# A nanobody against a HicB-like antitoxin

The target is a bacterial HicB-like antitoxin domain-containing protein.

Target sequence: MIKEKQQFKVIIEQDADGLFVASVPSLPGCHTQAKTIAELKKRVREAISLCLEVAQTDPQYRKKLELFAYEPNFLGLDLVTV

Starting nanobody, numbered sequentially: EVQLVESGGGLVQTGDSLRLSCAASGSDDPLTDGAWFRQAPGKQRELVARVNIMDRPEYADFAKVRFTISRDTAKQTVYLQMSSLRPEDTAVYYCAVAMEERTYWGQGTQVTVSS

A model of the two together, with the target as the first chain:
Amino acid sequence: MIKEKQQFKVIIEQDADGLFVASVPSLPGCHTQAKTIAELKKRVREAISLCLEVAQTDPQYRKKLELFAYEPNFLGLDLVTV
Amino acid sequence: EVQLVESGGGLVQTGDSLRLSCAASGSDDPLTDGAWFRQAPGKQRELVARVNIMDRPEYADFAKVRFTISRDTAKQTVYLQMSSLRPEDTAVYYCAVAMEERTYWGQGTQVTVSS
């Protein structure tokens, strides 16, 4: 049988040192970092892969995922000068 | 091809410590995330601990006080330091590592804790 592909929303930020950081809101504890966006995307897939193995194996993590089951649509960020 | 070598298991007494090691070879890609699982006879495999590339660990409730997970990227190795071992910690311990855009599993190492 062909395995269904899953999609995950990823938040990408850049810290003060220029390092890119990614987090996956639907997968608690799923974070990674890299010097380039290309490397970051690779590492995000690795981080997700391990989180999915944990979800398959660990009932406590599956309980956490239920708490994150609803995700609002992300529309953007803005800057407000004060 | 990525290969994982687990070591450090064995037979110990209640209250002893052990350090498990899981070394990855066969790839130049960095080990990013690591985890340890365990499976006792007749039970489901369960997560013990996991750590991400930022070295932020997460532990199962039974492990939070007594176990420490870490990784050493230079050695491509994930460690599990186990302290105050109890007979209920007897299990086969498996490592899982994230590298090359997927998860690899070790073959398991037996830990037996006697009374």

All structures here are modeled, so every binding effect is a prediction and not a measurement.

## CDR1 and CDR2

With D33E, the binder is expected to bind less tightly. In the starting design, CDR1 residue D33 rests against target A47, while the glutamate variant has no reliable pose. The charge is unchanged, so the extra methylene may fit poorly against this helix.

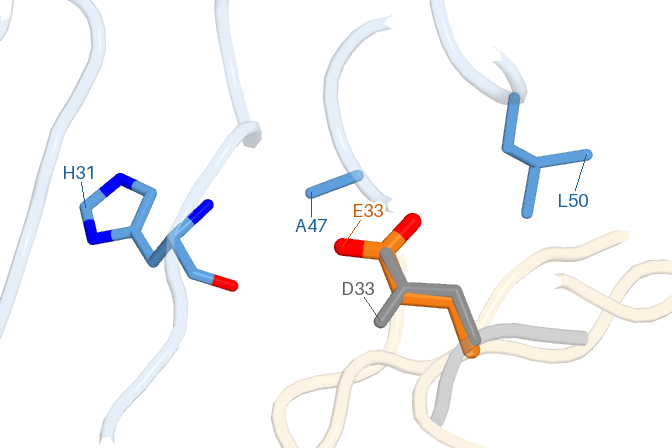
D33E near target H31, A47 and L50, with the old side chain gray, the new one orange and target residues blue. In every panel, a dashed line is a polar contact in that particular model; the description keeps to bonds found in a majority of the models.

For the I53V variant, predicted affinity improves greatly. In CDR2, I53 touches target T32 and R43, whereas valine touches only T32. Shedding one carbon may relieve crowding beside the arginine. I53V enters the baseline.

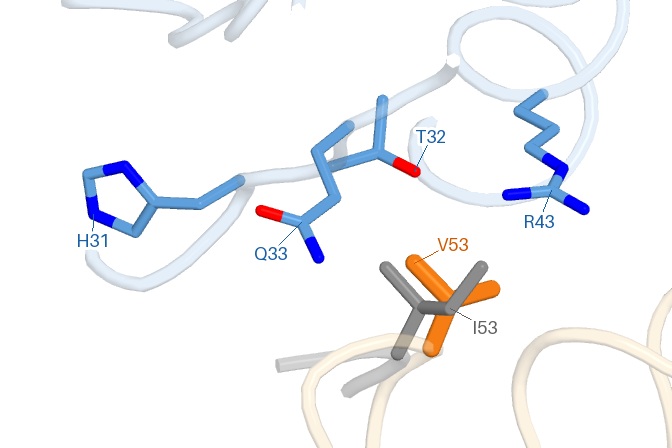
I53V with target H31, T32, Q33 and R43.

R50S, applied to this baseline, yields a much looser binder in the model. CDR2 residue R50 hydrogen-bonds to the backbone of target P28, and with serine the complex cannot be placed with confidence. Serine is probably too short to reach that target loop.

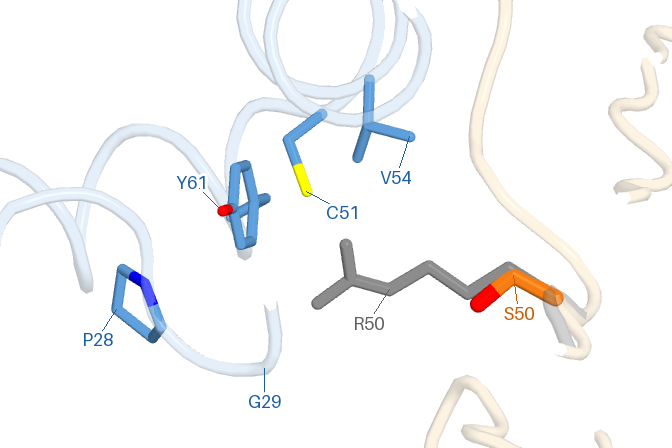
R50S with target P28, G29, C51, V54 and Y61.

The prediction for D33S is that binding is sharply down. The baseline's D33 lies against target A47 and L50, and the serine variant finds no dependable pose. With both a longer and a shorter replacement faring worse, aspartate's particular size and charge seem to matter.

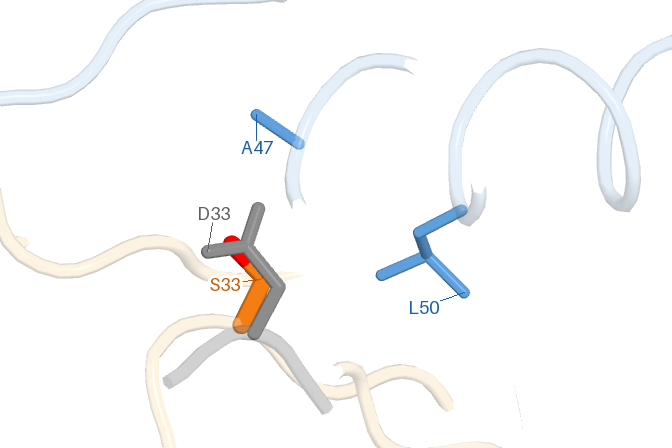
D33S with target A47 and L50.

## CDR3 along the target helix

Variant E100K gives a large predicted affinity loss. Binder E100 makes a backbone hydrogen bond to target E46, and the lysine variant's placement is uncertain. Lysine could make the same backbone bond, so that contact does not explain the loss. Repulsion from target K42 is one possibility.

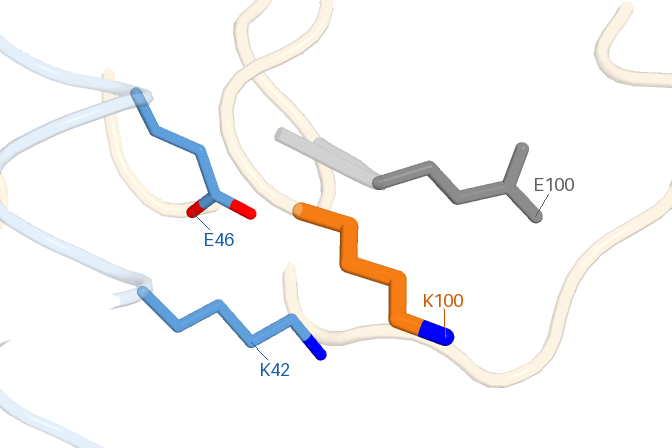
E100K laid onto the baseline pose, with target K42 and E46.

With T103L, the binder is expected to bind less tightly. Binder T103 hydrogen-bonds to target S49 and the L50 backbone, and leans on E53. Leucine touches L50 and E53 but forms none of those bonds. Elsewhere, binder D61 gains a hydrogen bond to target Q60, while binder F37 loses target V54 and binder W105 loses its bond to target E53. The bulkier side chain may be shifting the neighboring framework.

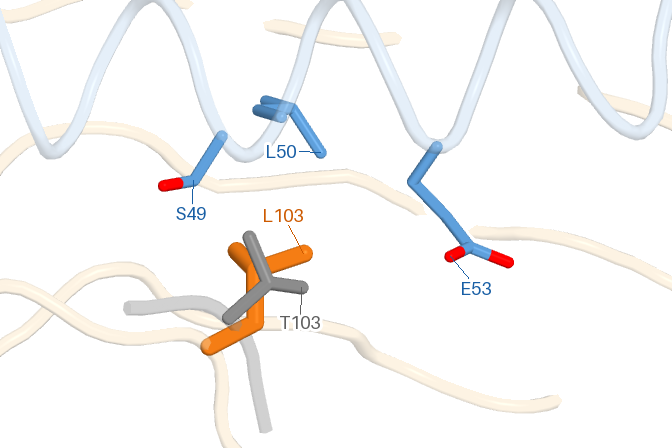
T103L with target S49, L50 and E53.

For the E101I variant, computed affinity declines steeply. Binder E101 lies against target K42, forms a salt bridge with target R45 and makes a backbone hydrogen bond to E46. Isoleucine cannot pair with these basic residues, and no convincing pose emerges.

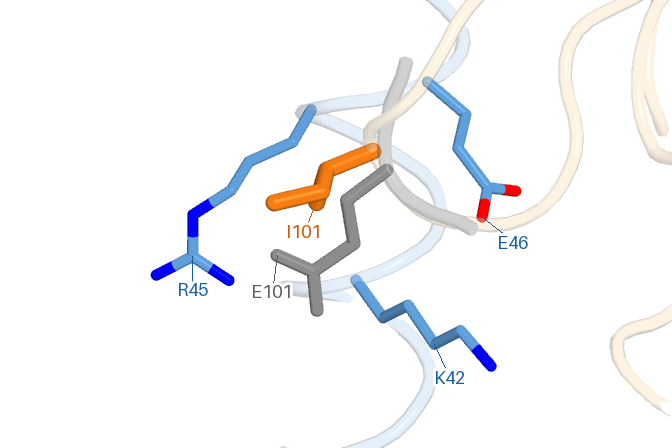
E101I laid onto the baseline pose, with target K42, R45 and E46.

E101L likewise yields a far looser predicted binder, again without a trustworthy pose. Leucine is shaped more like glutamate near the backbone, yet it too gives up the salt bridge to target R45. The missing carboxylate is the likeliest common cause.

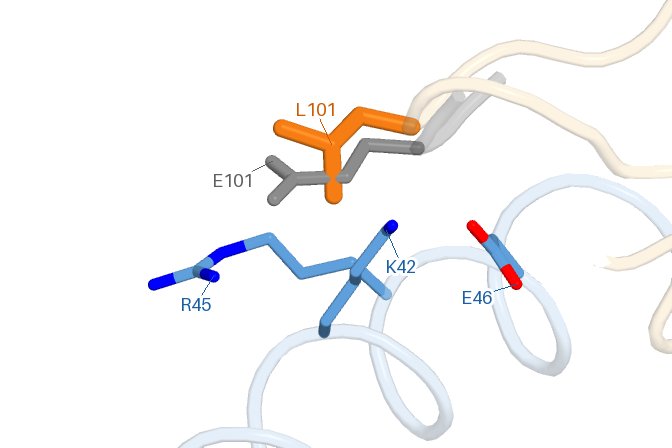
E101L laid onto the baseline pose, with target K42, R45 and E46.

## Around target R43, E46 and A47

For P30D together with R102K, the model has binding up. In CDR1, P30 has no lasting target contact, whereas aspartate forms a salt bridge with target R43, despite sitting near the like-charged E39. In CDR3, arginine and lysine at 102 both only graze target E46 and S49. The salt bridge is a plausible contributor, but neither mutation is tested alone. Both are carried forward.

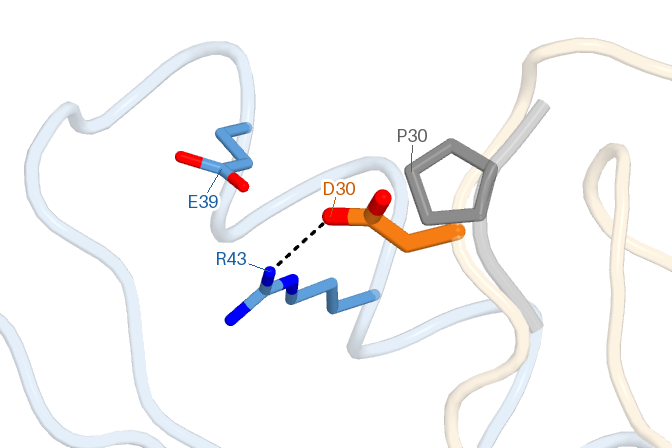
P30D with target E39 and R43.

Variant V53I brings a predicted affinity loss. This reversal in CDR2 keeps the contact with target T32 and restores the one with R43. Valine is thus favored in two backgrounds, which supports the idea that isoleucine crowds this spot.

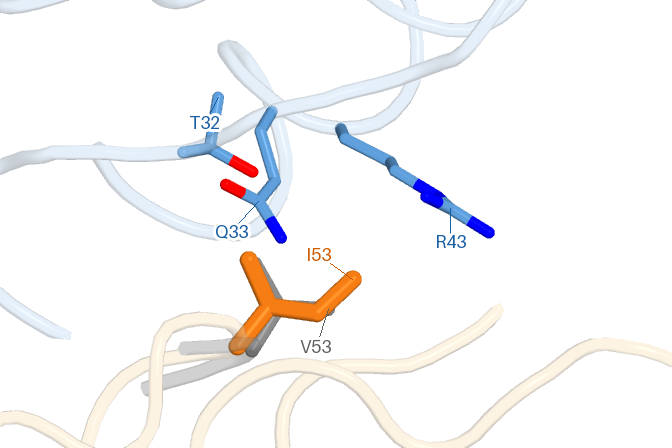
V53I with target T32, Q33 and R43.

With M99W, the binder is expected to bind far less tightly. Methionine and tryptophan at this CDR3 position both just brush target E46, but the variant loses the packing of binder E101 against target R45. The large ring may disturb the loop while adding no contact of its own.

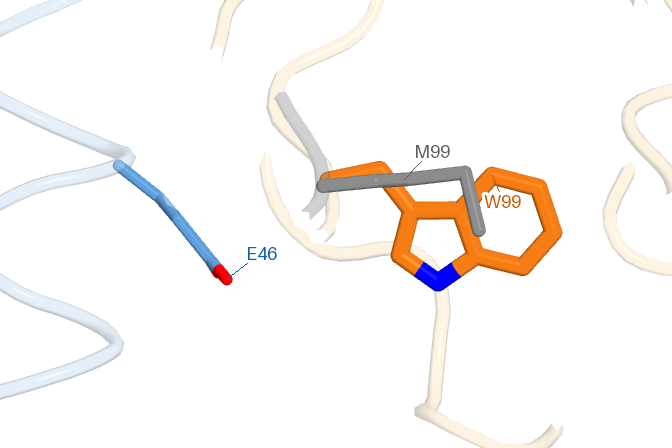
M99W with target E46.

For the variant combining D33L and G34N, predicted affinity falls heavily. In the baseline's CDR1, D33 meets target A47 and L50, and G34 lightly touches L50. The double mutant has no well-defined pose. Removing the aspartate or replacing the flexible glycine could each be responsible.

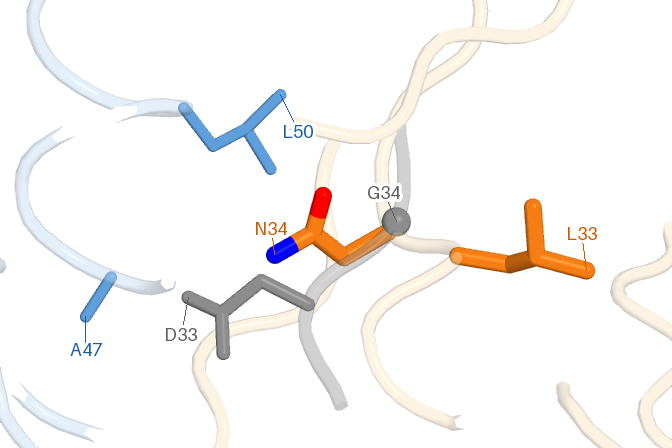
D33L and G34N laid onto the baseline pose, with target A47 and L50.

## Around target L50

R50F with T103V yields a binder predicted to be about equivalent to the baseline. Phenylalanine at binder position 50 gives up the hydrogen bond to target P28, keeps contact with Y61 and adds G29, C51 and V54. Valine at 103 trades threonine's hydrogen bonds for packing against target S49, L50 and E53. Binder R45, L47 and M54 also gain contacts with target T57, D58 and V21, respectively, while binder E101 stops packing against target R45. Nonpolar contact may be compensating for lost hydrogen bonds, though one mutation could be masking the other. Neither is kept.

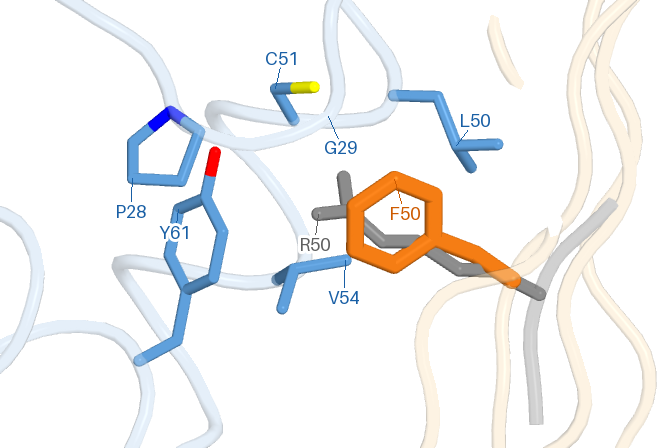
R50F with target P28, G29, L50, C51, V54 and Y61.

The computed call for T103Q is that binding is far down. Threonine's close contacts with target S49, L50 and E53 give way to an unresolved pose. Glutamine can hydrogen-bond, so polarity alone seems insufficient. Taken with leucine and valine, this suggests that the site suits a small, beta-branched residue.

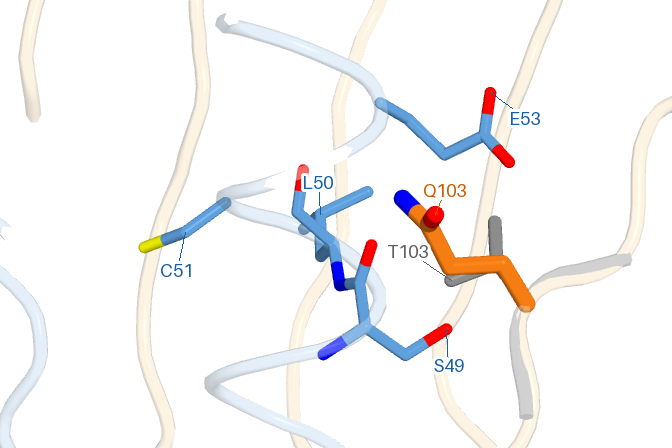
T103Q with target S49, L50, C51 and E53.

## CDR1 beside target K42 and E46

Variant D29N shows approximate parity in predicted affinity. Binder D29 forms a salt bridge with target K42 but also sits near the acidic E46, while asparagine only skims K42. Losing an attraction and a repulsion together may cancel out. The baseline keeps D29.

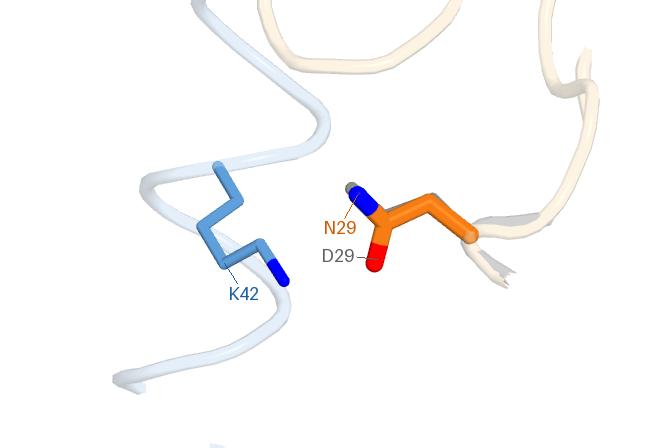
D29N with target K42.

With T32S, the binder is expected to bind more tightly. Binder T32 presses against target R43 and hydrogen-bonds to E46, and serine keeps only the hydrogen bond. Binder D30 also loses its salt bridge with R43, so added contacts do not explain the gain. As at position 53, less bulk beside the arginine may help. T32S is kept.

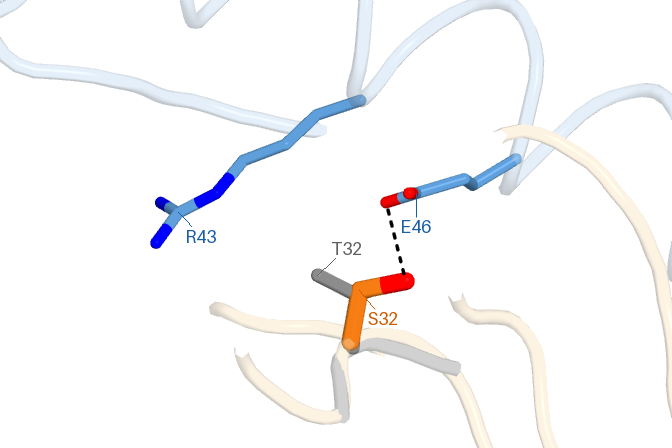
T32S with target R43 and E46.

## The whole interface

The best design carries P30D, T32S, I53V and R102K. It is predicted to bind far better than the starting nanobody, with moderate confidence in the modeled interface.

Final sequence: EVQLVESGGGLVQTGDSLRLSCAASGSDDDLSDGAWFRQAPGKQRELVARVNVMDRPEYADFAKVRFTISRDTAKQTVYLQMSSLRPEDTAVYYCAVAMEEKTYWGQGTQVTVSS

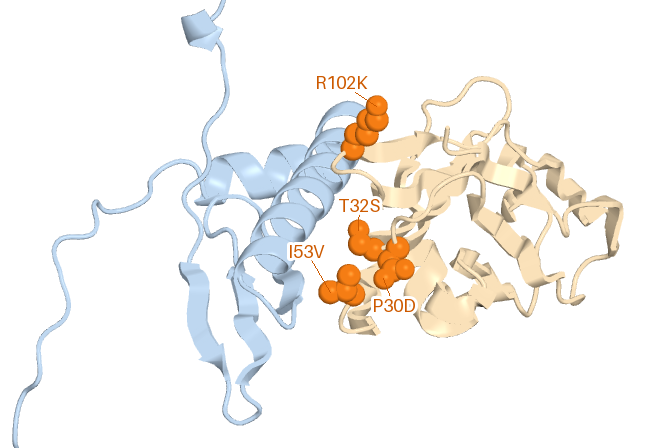
The final complex, with the target pale blue, the binder pale orange and side chains that differ from the start as orange spheres.

The predictions favor a binder that follows the target helix from K42 to V54. In CDR3, they favor glutamate at 101 to pair with target R45, glutamate over lysine at 100, and a compact residue at 103, where threonine hydrogen-bonds to target S49 and L50. Binder A35, F37, L47 and W105 cover target L50 through D58, although these positions were not varied.

Near target R43, smaller side chains score on predicted binding: valine at binder position 53, and serine at 32 with its hydrogen bond to target E46. Aspartate is preferred at binder position 33, against target A47. Position 50 appears to need a large side chain that reaches the target's P28–G29 loop, either arginine or perhaps phenylalanine, which was tried only with T103V. Position 29 tolerates losing its charge.

The models argue against replacing binder D33, shrinking R50 to serine, putting hydrophobic residues at 101, and adding bulk at 99 or 103.